The target is the bacterial gliding motility-associated protein GldC, with the sequence: MKKSEIKFIVSLDDNNLPEQLHWRADDSGMEGEKECKAVMLALFDKKDQTTMRIDLWTKEMLVEEMQQFFFEMYMSMADTYMNATNNKEHADKMKSFAREFGKEVNLIK

The starting design is a 66-residue minibinder, with the sequence: RERLEAFFINVSIYSLLDDDGELAELPPTVYAERAIDDDGDDVLRLRVYWEVNGEEREVDIYLLLR

In silico complex, binder last:
């Protein structure tokens, strides 16, 4: 079995608050690490069939950036759902919700 | 154990309990501390505890420290 890792690196300030987040992925062709302000993970446990969510963000993450991040995540999740299930009706409903959210937070018209 | 201040980490667990389709949140308890992993790297270790049908679950999640 060949292993490949995705690593998240947290830099803490003097008060132990996340100041920087970096990530890297083996076998990605990237050199070094990339910086981000937020990470959102979803893990479906094989044994328990439960979904664990792990979210990290830095103290510099702005409200409008978090709103943009959620909006883009909602849209991309609908694409993933379509690719995985081939259910366009559900995926379209997911995107309709996402667009309503985007309008409410002033990201789209 | 030192509990890391709730500073910018959220851990949540959801389950559909049984076939009746009822959604449940399984509230975890999270402890954060600095540690050294098996490879000798400085890490922030998140120890996560929760229950599924009265049975305890735990996982350690390691974030590399710079």
């Amino acid at each position: 079995m060949k292993k490949s890792e995705i690593k998240f690196i947290v830099s803490l300030d003097d008060n132990n608050l996340p100041e920087q987040l970096h990530w890297r992925a083996d076998d990605s062709g990237m050199e070094g690490e990339k910086e981000c302000k937020a990470v959102m993970l979803a893990l479906f446990d094989k044994k328990d069939q439960t979904t664990m969510r792990i979210d990290l963000w830095t103290k510099e993450m702005l409200v409008e950036e978090m709103q943009q991040f959620f909006f883009e995540m909602y849209m991309s999740m609908a694409d993933t759902y379509m690719n995985a299930t081939n259910n366009k009706e559900h995926a379209d409903k997911m995107k309709s919700f996402a667009r309503e959210f985007g309008k409410e937070v002033n990201l789209i018209k | 154990r030192e509990r890391l201040e709730a500073f910018f980490i959220n851990v949540s667990i959801y389950s559909l309990l049984d076939d009746d389709g009822e959604l449940a949140e399984l509230p975890p308890t999270v402890y954060a501390e600095r540690a050294i992993d098996d490879d000798g790297d400085d890490v922030l270790r998140l120890r996560v505890y929760w229950e599924v049908n009265g049975e305890e679950r735990e996982v350690d999640i390691y974030l590399l420290l710079r």

The site centres on two target strands. The binder's first strand pairs through its backbone with target residues Thr51 to Trp57, while its fifth strand pairs with target Phe8 and Val10. Alongside these hydrogen bonds, nonpolar binder side chains cover the target's Val10, Leu12, Met52, Ile54 and Leu56. All structures and binding effects described here are model predictions, and experiments might show otherwise. Each variant is compared with its parent, the best design up to that point.

The first variant carries W50Y, in the binder's fourth strand, where tryptophan rests against target Met52. Introducing W50Y is predicted to raise binding, and this variant becomes the parent. Tyr50 keeps the methionine contact, and nearby binder Val52 now meets target Asp48. The smaller aromatic ring may let this region settle more closely against the target.

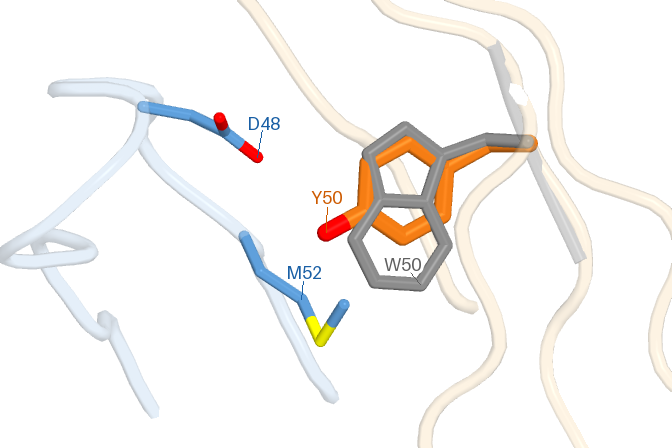
W50Y beside target Asp48 and Met52, with the old side chain in gray, the new one in orange and target residues in blue. Only one of the repeated predictions is pictured each time, with dashes for its possible hydrogen bonds; a bond that most other predictions lack is treated as absent in the text.

In E5Y+F7Y+I13T, the mutated residues are Glu5, which has no stable partner, Phe7, which touches target Leu17, and Ile13, which touches target Met52. According to the model, the combination likely diminishes binding greatly. No reliable bound arrangement emerges. A small polar threonine may cover the methionine poorly, although its effect cannot be separated from the others.

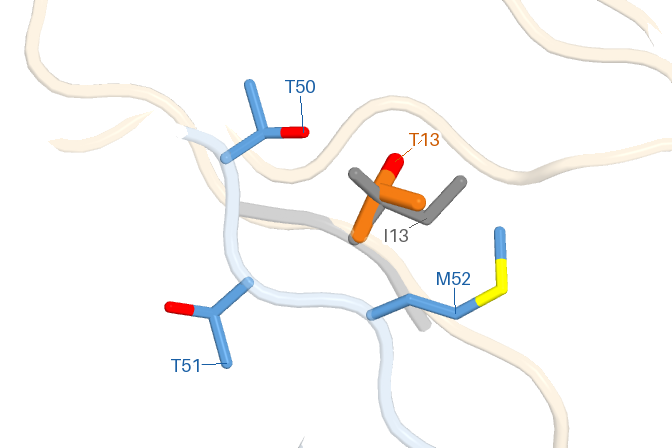
I13T with target Thr50, Thr51 and Met52.

I9H+N10H+R66N alters three interface residues. Binder Ile9 contacts target Leu56, Asn10 hydrogen-bonds to target Asp55, and Arg66 engages target His22 and forms a salt bridge with Glu33. With these mutations in place, the binder is expected to bind far more loosely. Its position becomes uncertain, plausibly because an aliphatic contact and a charge pair are removed together.

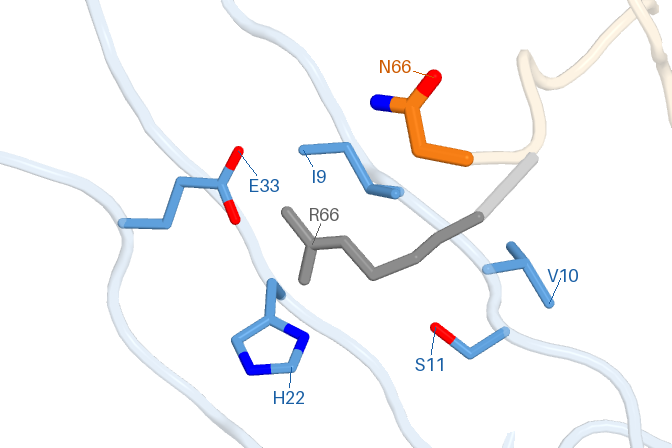
R66N with target Ile9, Val10, Ser11, His22 and Glu33.

F7E+S12Q+Y14N replaces the ring on target Leu17 and two first-strand residues whose backbones pair with target Arg53 and Thr51. This form is predicted to grip the target much less tightly, and it cannot be placed with confidence. Asparagine favors strand geometry less than tyrosine does, so weakened pairing is one possible cause.

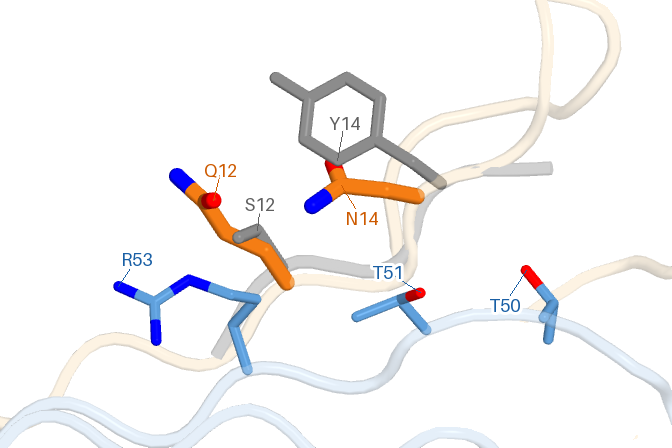
S12Q and Y14N with target Thr50, Thr51 and Arg53.

S12H+I61F changes the serine opposite target Arg53 and a fifth-strand isoleucine lying on target Ile54. Swapped into the parent, the pair does not appreciably alter predicted binding and is not retained. His12 preserves the backbone bond, while Phe61 reaches target Leu43 and Met52 as well as Ile54. There appears to be room for larger side chains, without a net benefit.

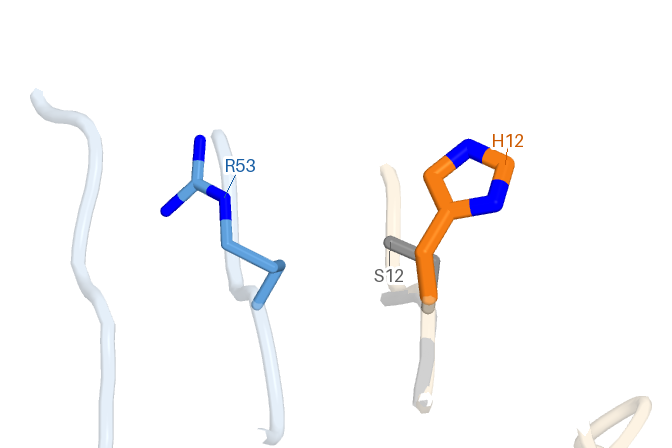
S12H with target Arg53.

R3H+L4A+S12N combines another mutation of that serine with two in the binder's N-terminal loop, where neither Arg3 nor Leu4 has a persistent contact. Computed binding is sharply down against the parent, with no dependable structure for the complex. Asparagine may disturb the paired strand, or the loop may matter more than its contacts suggest.

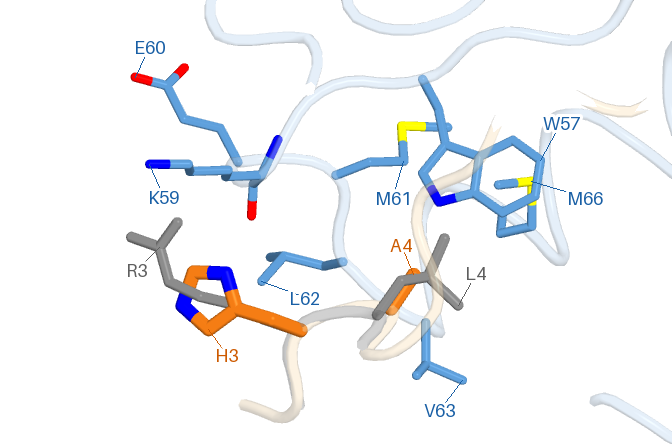
L4A and R3H with target Trp57, Lys59 to Val63, and Met66.

N10H+V11E affects adjacent first-strand residues: Asn10 engages target Asp55 and Trp57, and Val11 grazes target Met52 and Arg53. Introducing both is predicted to lower binding severely. The complex is too uncertain to assign contacts. A carboxylate near the nonpolar methionine could be costly, as could histidine at position 10, which also appeared in I9H+N10H+R66N.

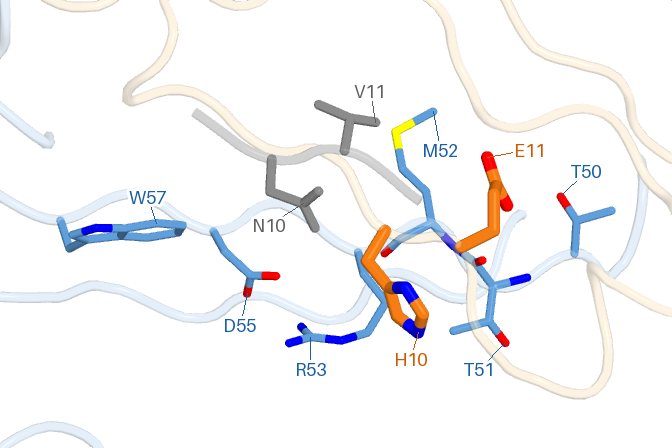
N10H and V11E, laid onto the parent's pose, with target Thr50 to Arg53, Asp55 and Trp57.

F7G removes the loop side chain that lies against target Leu17. The model indicates that this likely has little effect on binding, and the parent stays. Gly7 only brushes target Trp57, while binder Ser15 gains a contact with target Thr50. The phenyl ring therefore seems dispensable.

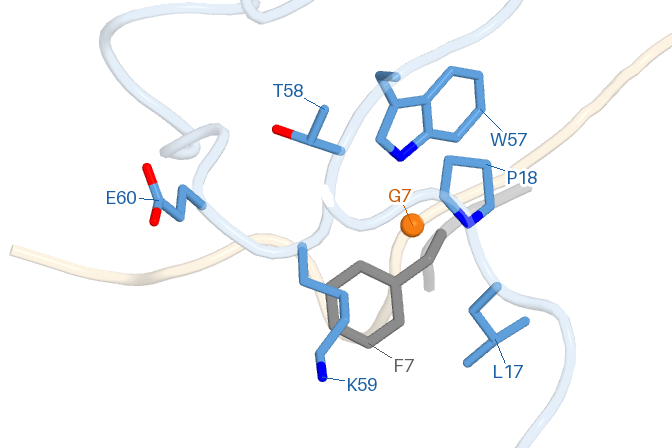
F7G with target Leu17, Pro18 and Trp57 to Glu60.

A6G trims the neighboring alanine, which has no lasting contact with the target. Once it is made, the binder is predicted to bind about as before, so it is not carried forward. Gly6 is likewise unengaged. Binder Phe8 picks up target Thr58 as binder Phe7 leaves target Leu17, suggesting a rearrangement with little net effect.

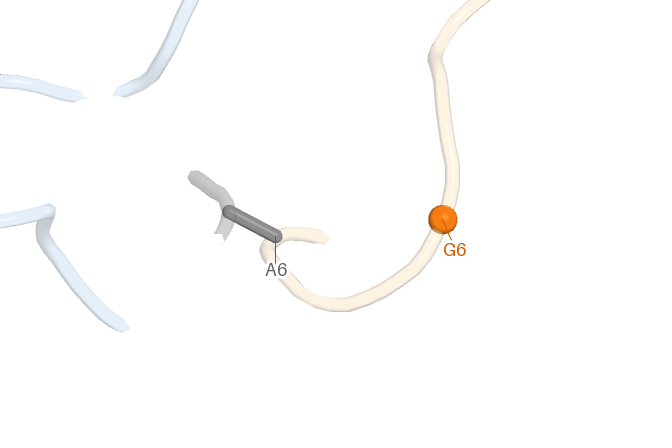
A6G, with the parent laid onto the variant's pose and no target residue near enough to draw.

E2R+I9V+L63I reverses the charge of the unengaged Glu2 and reshapes binder Ile9 and Leu63, which both touch target Leu56, the latter also meeting target Val10. The resulting form grips far less tightly in the model and has no well-defined placement. Although the two aliphatic mutations are conservative, shortening one side chain and moving the branch of another may spoil their shared packing. The charge reversal could also contribute.

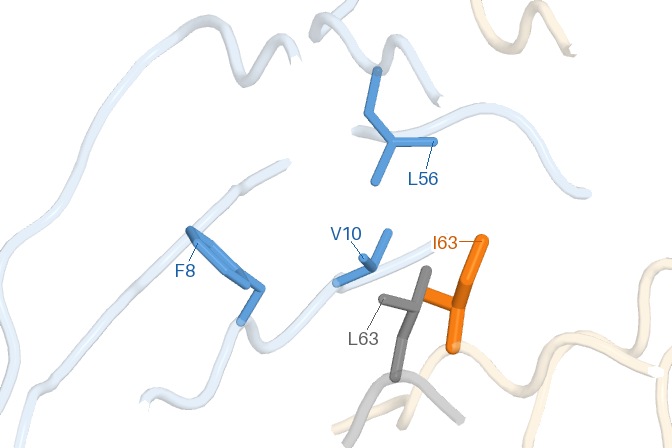
L63I with target Phe8, Val10 and Leu56.

F7G+F8Y+R57N joins the earlier glycine mutation to changes at binder Phe8, which lies on target Trp57, and binder Arg57, which pairs with target Asp48 but sits near the like-charged Lys47. Swapped into the parent, the set boosts predicted binding, and all three are carried forward. Tyr8 keeps its backbone bond and packing with target Trp57 and also contacts Asp55, whereas Asn57 scarcely reaches target Asp48. Since F7G alone is neutral, the gain may reflect the tyrosine's added reach, relief of charge repulsion, or both.

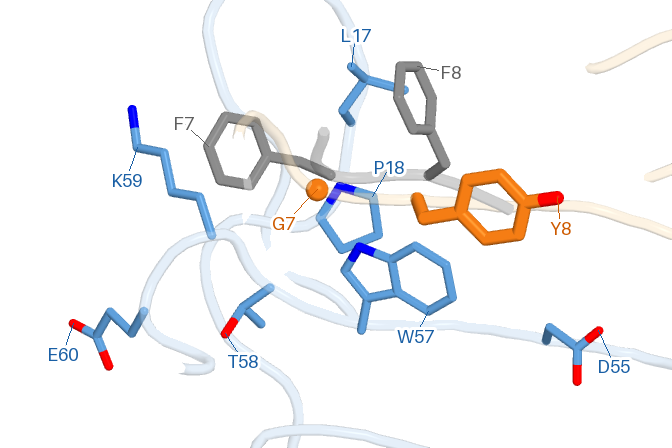
F8Y and F7G with target Leu17, Pro18, Asp55 and Trp57 to Glu60.

A32M lengthens a third-strand residue that makes no regular target contact. Predicted binding is flat against the new parent, which is kept. The methionine also finds no stable partner, probably because it lies too far from the target.

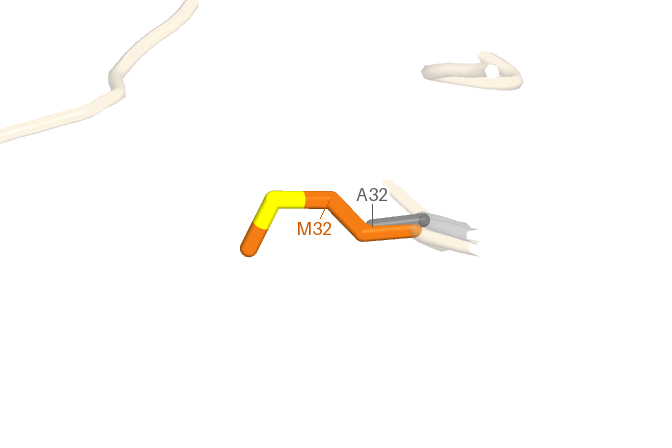
A32M, with no target residue close enough to be shown.

L17N+A32M repeats that mutation and adds one at binder Leu17, a first-strand residue also lacking a steady contact. Introducing the pair is predicted to raise binding, and it becomes the parent. Asn17 remains unengaged and Met32 only skims target Asn16, while binder Tyr50 trades a hydrogen bond to target Asp48 for packing on Met52. Comparison with A32M alone implicates L17N, by itself or with the methionine, but direct contacts do not explain the gain.

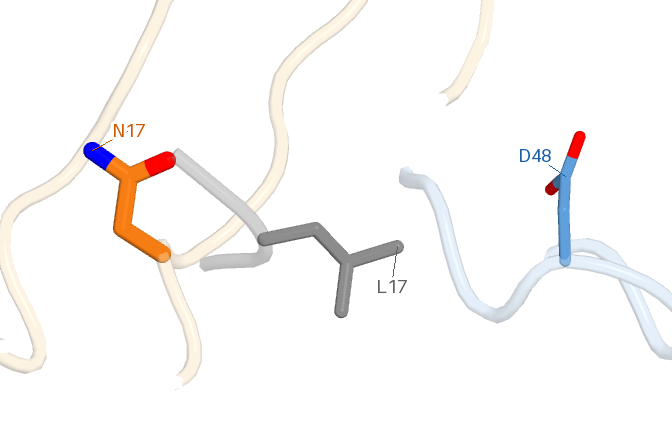
L17N with target Asp48.

A6Q changes a loop residue whose backbone, in this parent, hydrogen-bonds to target Trp57. By the model's account it likely leaves binding unchanged, and it is not kept. Gln6 preserves the bond and adds a contact with target Leu17. Together with A6G, this suggests that side-chain identity matters little here.

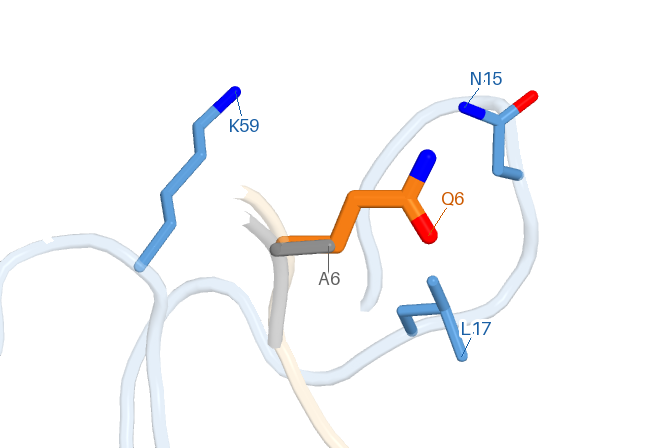
A6Q with target Asn15, Leu17 and Lys59.

R3E+Y8N mutates Arg3, which lightly borders target Lys59 to Val63, and Tyr8, which rests on target Asp55 and Trp57. With both present, the binder is expected to bind much more loosely. Asn8 still bonds to target Trp57 and touches Pro18, but Glu3 has no partner, and the binder's first two residues lose contacts with target Leu62, Val63 and Glu64. Loss of the ring, or a new negative charge near the target's glutamates, may loosen this end of the interface.

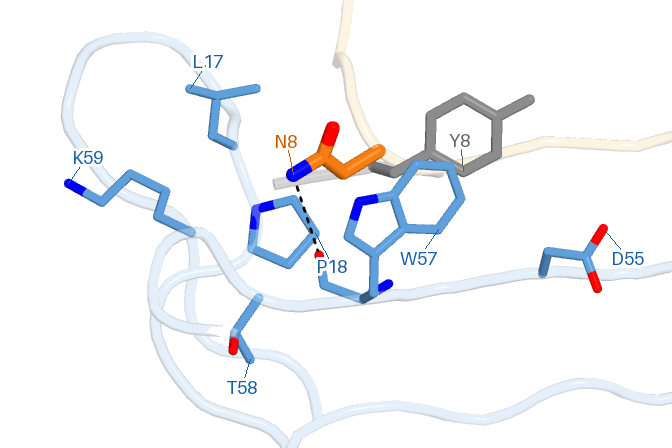
Y8N with target Leu17, Pro18, Asp55 and Trp57 to Lys59.

V59F+L63W+R66K enlarges Val59, on target Met52, and Leu63, on target Val10 and Leu56, and replaces the arginine paired with target Glu33. This form is computed to grip far less tightly. Phe59 keeps its contact and Lys66 keeps the salt bridge, though not the bond to target Ser11. Trp63 leaves target Val10 and reaches Phe8, Val39 and Ile54, while binder Val11 and Ile13 both lose target Met52. The bulky rings may hold their neighbors away from the surface.

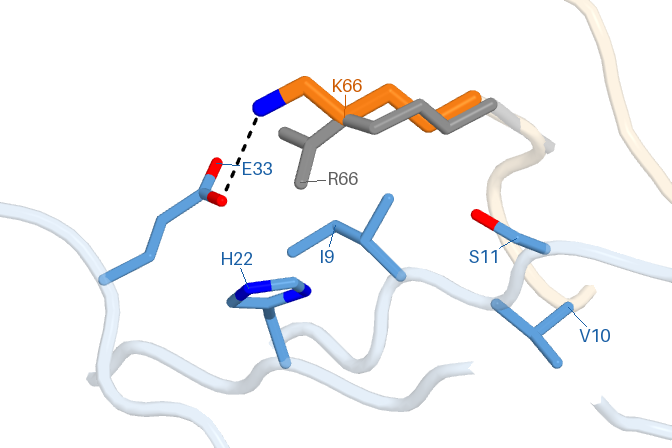
R66K with target Ile9, Val10, Ser11, His22 and Glu33.

R3M+R34K+L44A changes two arginines at the fringe of the interface and the fourth-strand Leu44, which covers target Val10 and Leu12. Placed in the parent, it strongly impairs predicted binding. Lys34 stays marginal, Met3 and Ala44 make no stable contacts, and binder Ala6 loses its bond to target Trp57. Uncovering the nonpolar patch is a plausible cause, although L44A is not tested alone.

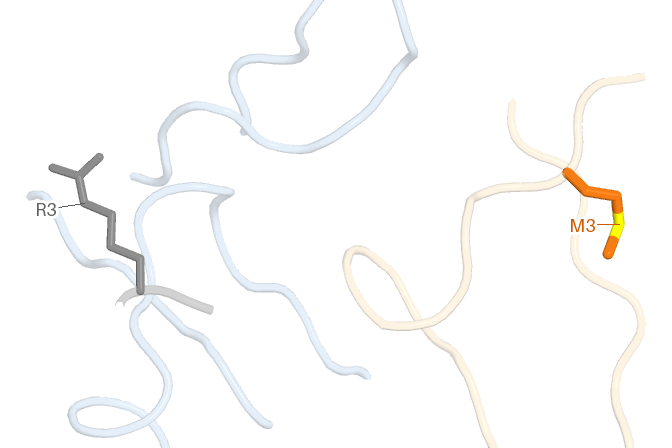
R3M, with the parent laid onto the variant's pose and no target residue within drawing range.

L26V+L65H alters Leu26, which grazes target Thr50, and Leu65, which sits against target Leu12. Modelled binding is down relative to the parent. His65 retains its contact, Val26 has none, and binder Tyr50 and Val52 lose their packing on target Met52 and Asp48, respectively. A polar imidazole may suit the target leucine less well, though the shortened residue 26 could share responsibility.

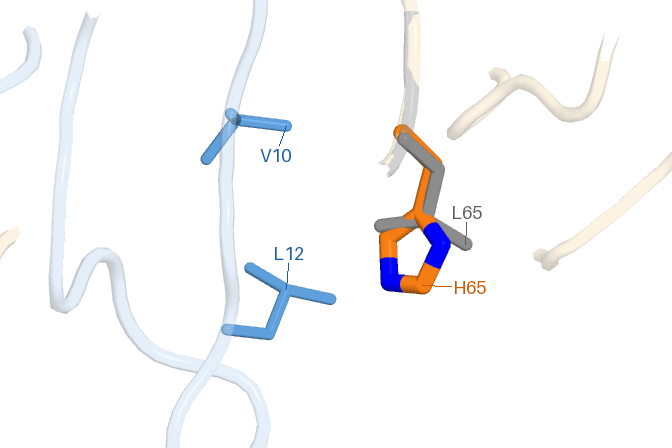
L65H with target Val10 and Leu12.

G7N+N10Q adds a side chain to Gly7, loosely adjoining target Trp57 and its surroundings, and extends Asn10, whose backbone pairs with target Asp55. Introducing the two is predicted to lower binding greatly. Gln10 keeps that pairing and Asn7 makes only slight contact, but binder Leu4 and Ala6 lose backbone bonds to target Met61 and Trp57. The loop may now depend on glycine's flexibility, although an earlier parent accommodates phenylalanine equally well, so the glutamine may be responsible instead.

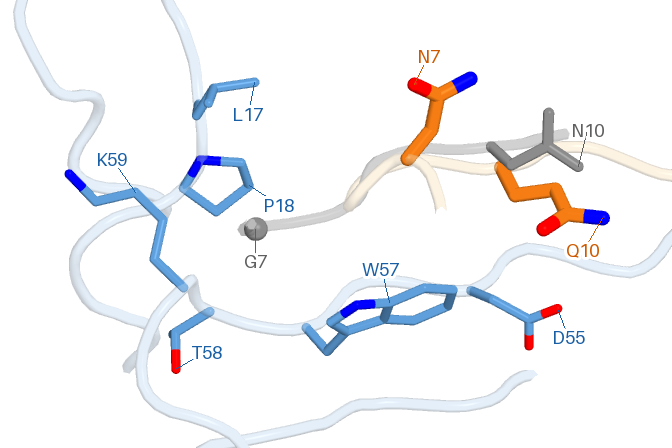
N10Q and G7N with target Leu17, Pro18, Asp55 and Trp57 to Lys59.

The best design of the series is thus the L17N+A32M variant, which differs from the start by F7G+F8Y+L17N+A32M+W50Y+R57N. It has a confidently modelled interface and is predicted to bind far better than the starting design. Its sequence is: RERLEAGYINVSIYSLNDDDGELAELPPTVYMERAIDDDGDDVLRLRVYYEVNGEENEVDIYLLLR

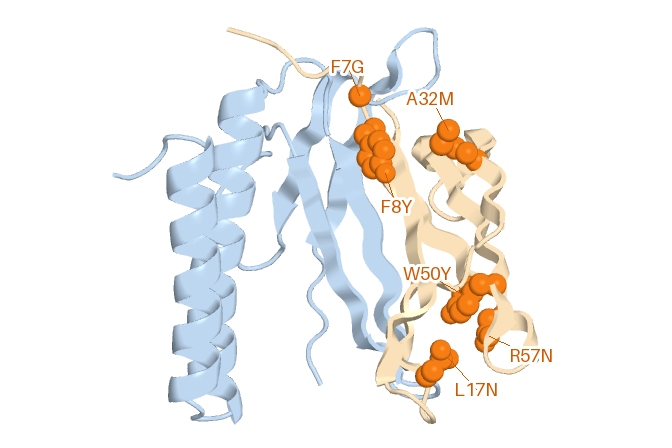
The whole final complex, with the target in pale blue, the binder in pale orange and side chains that differ from the start as orange spheres.

Taken together, the predictions favor a binder that pairs with both target strands, through the backbones of binder residues 8, 10, 12 and 14 on one side and 64 and 66 on the other. They favor moderately sized nonpolar side chains over the adjoining surface: binder Ile9 and Leu63 on target Leu56, Ile61 on target Ile54, Val11, Ile13 and Val59 on target Met52, and Leu44 and Leu65 on the patch formed by target Val10 and Leu12. Around this core, the preferred binder has tyrosines at 8 and 50, neutral polar residues at 17 and 57, a positive residue at 66 facing target Glu33, and an N-terminal loop lying along target Met61 to Glu64. Binder positions 6 and 32 appear permissive.

The predictions disfavor variants that put polar or charged groups into the nonpolar core, shrink its side chains, crowd positions 59 and 63 with large rings, or replace Asn10 with histidine or glutamine. Because these mutations occur only in combinations, each is a likely liability whose individual cost remains unknown.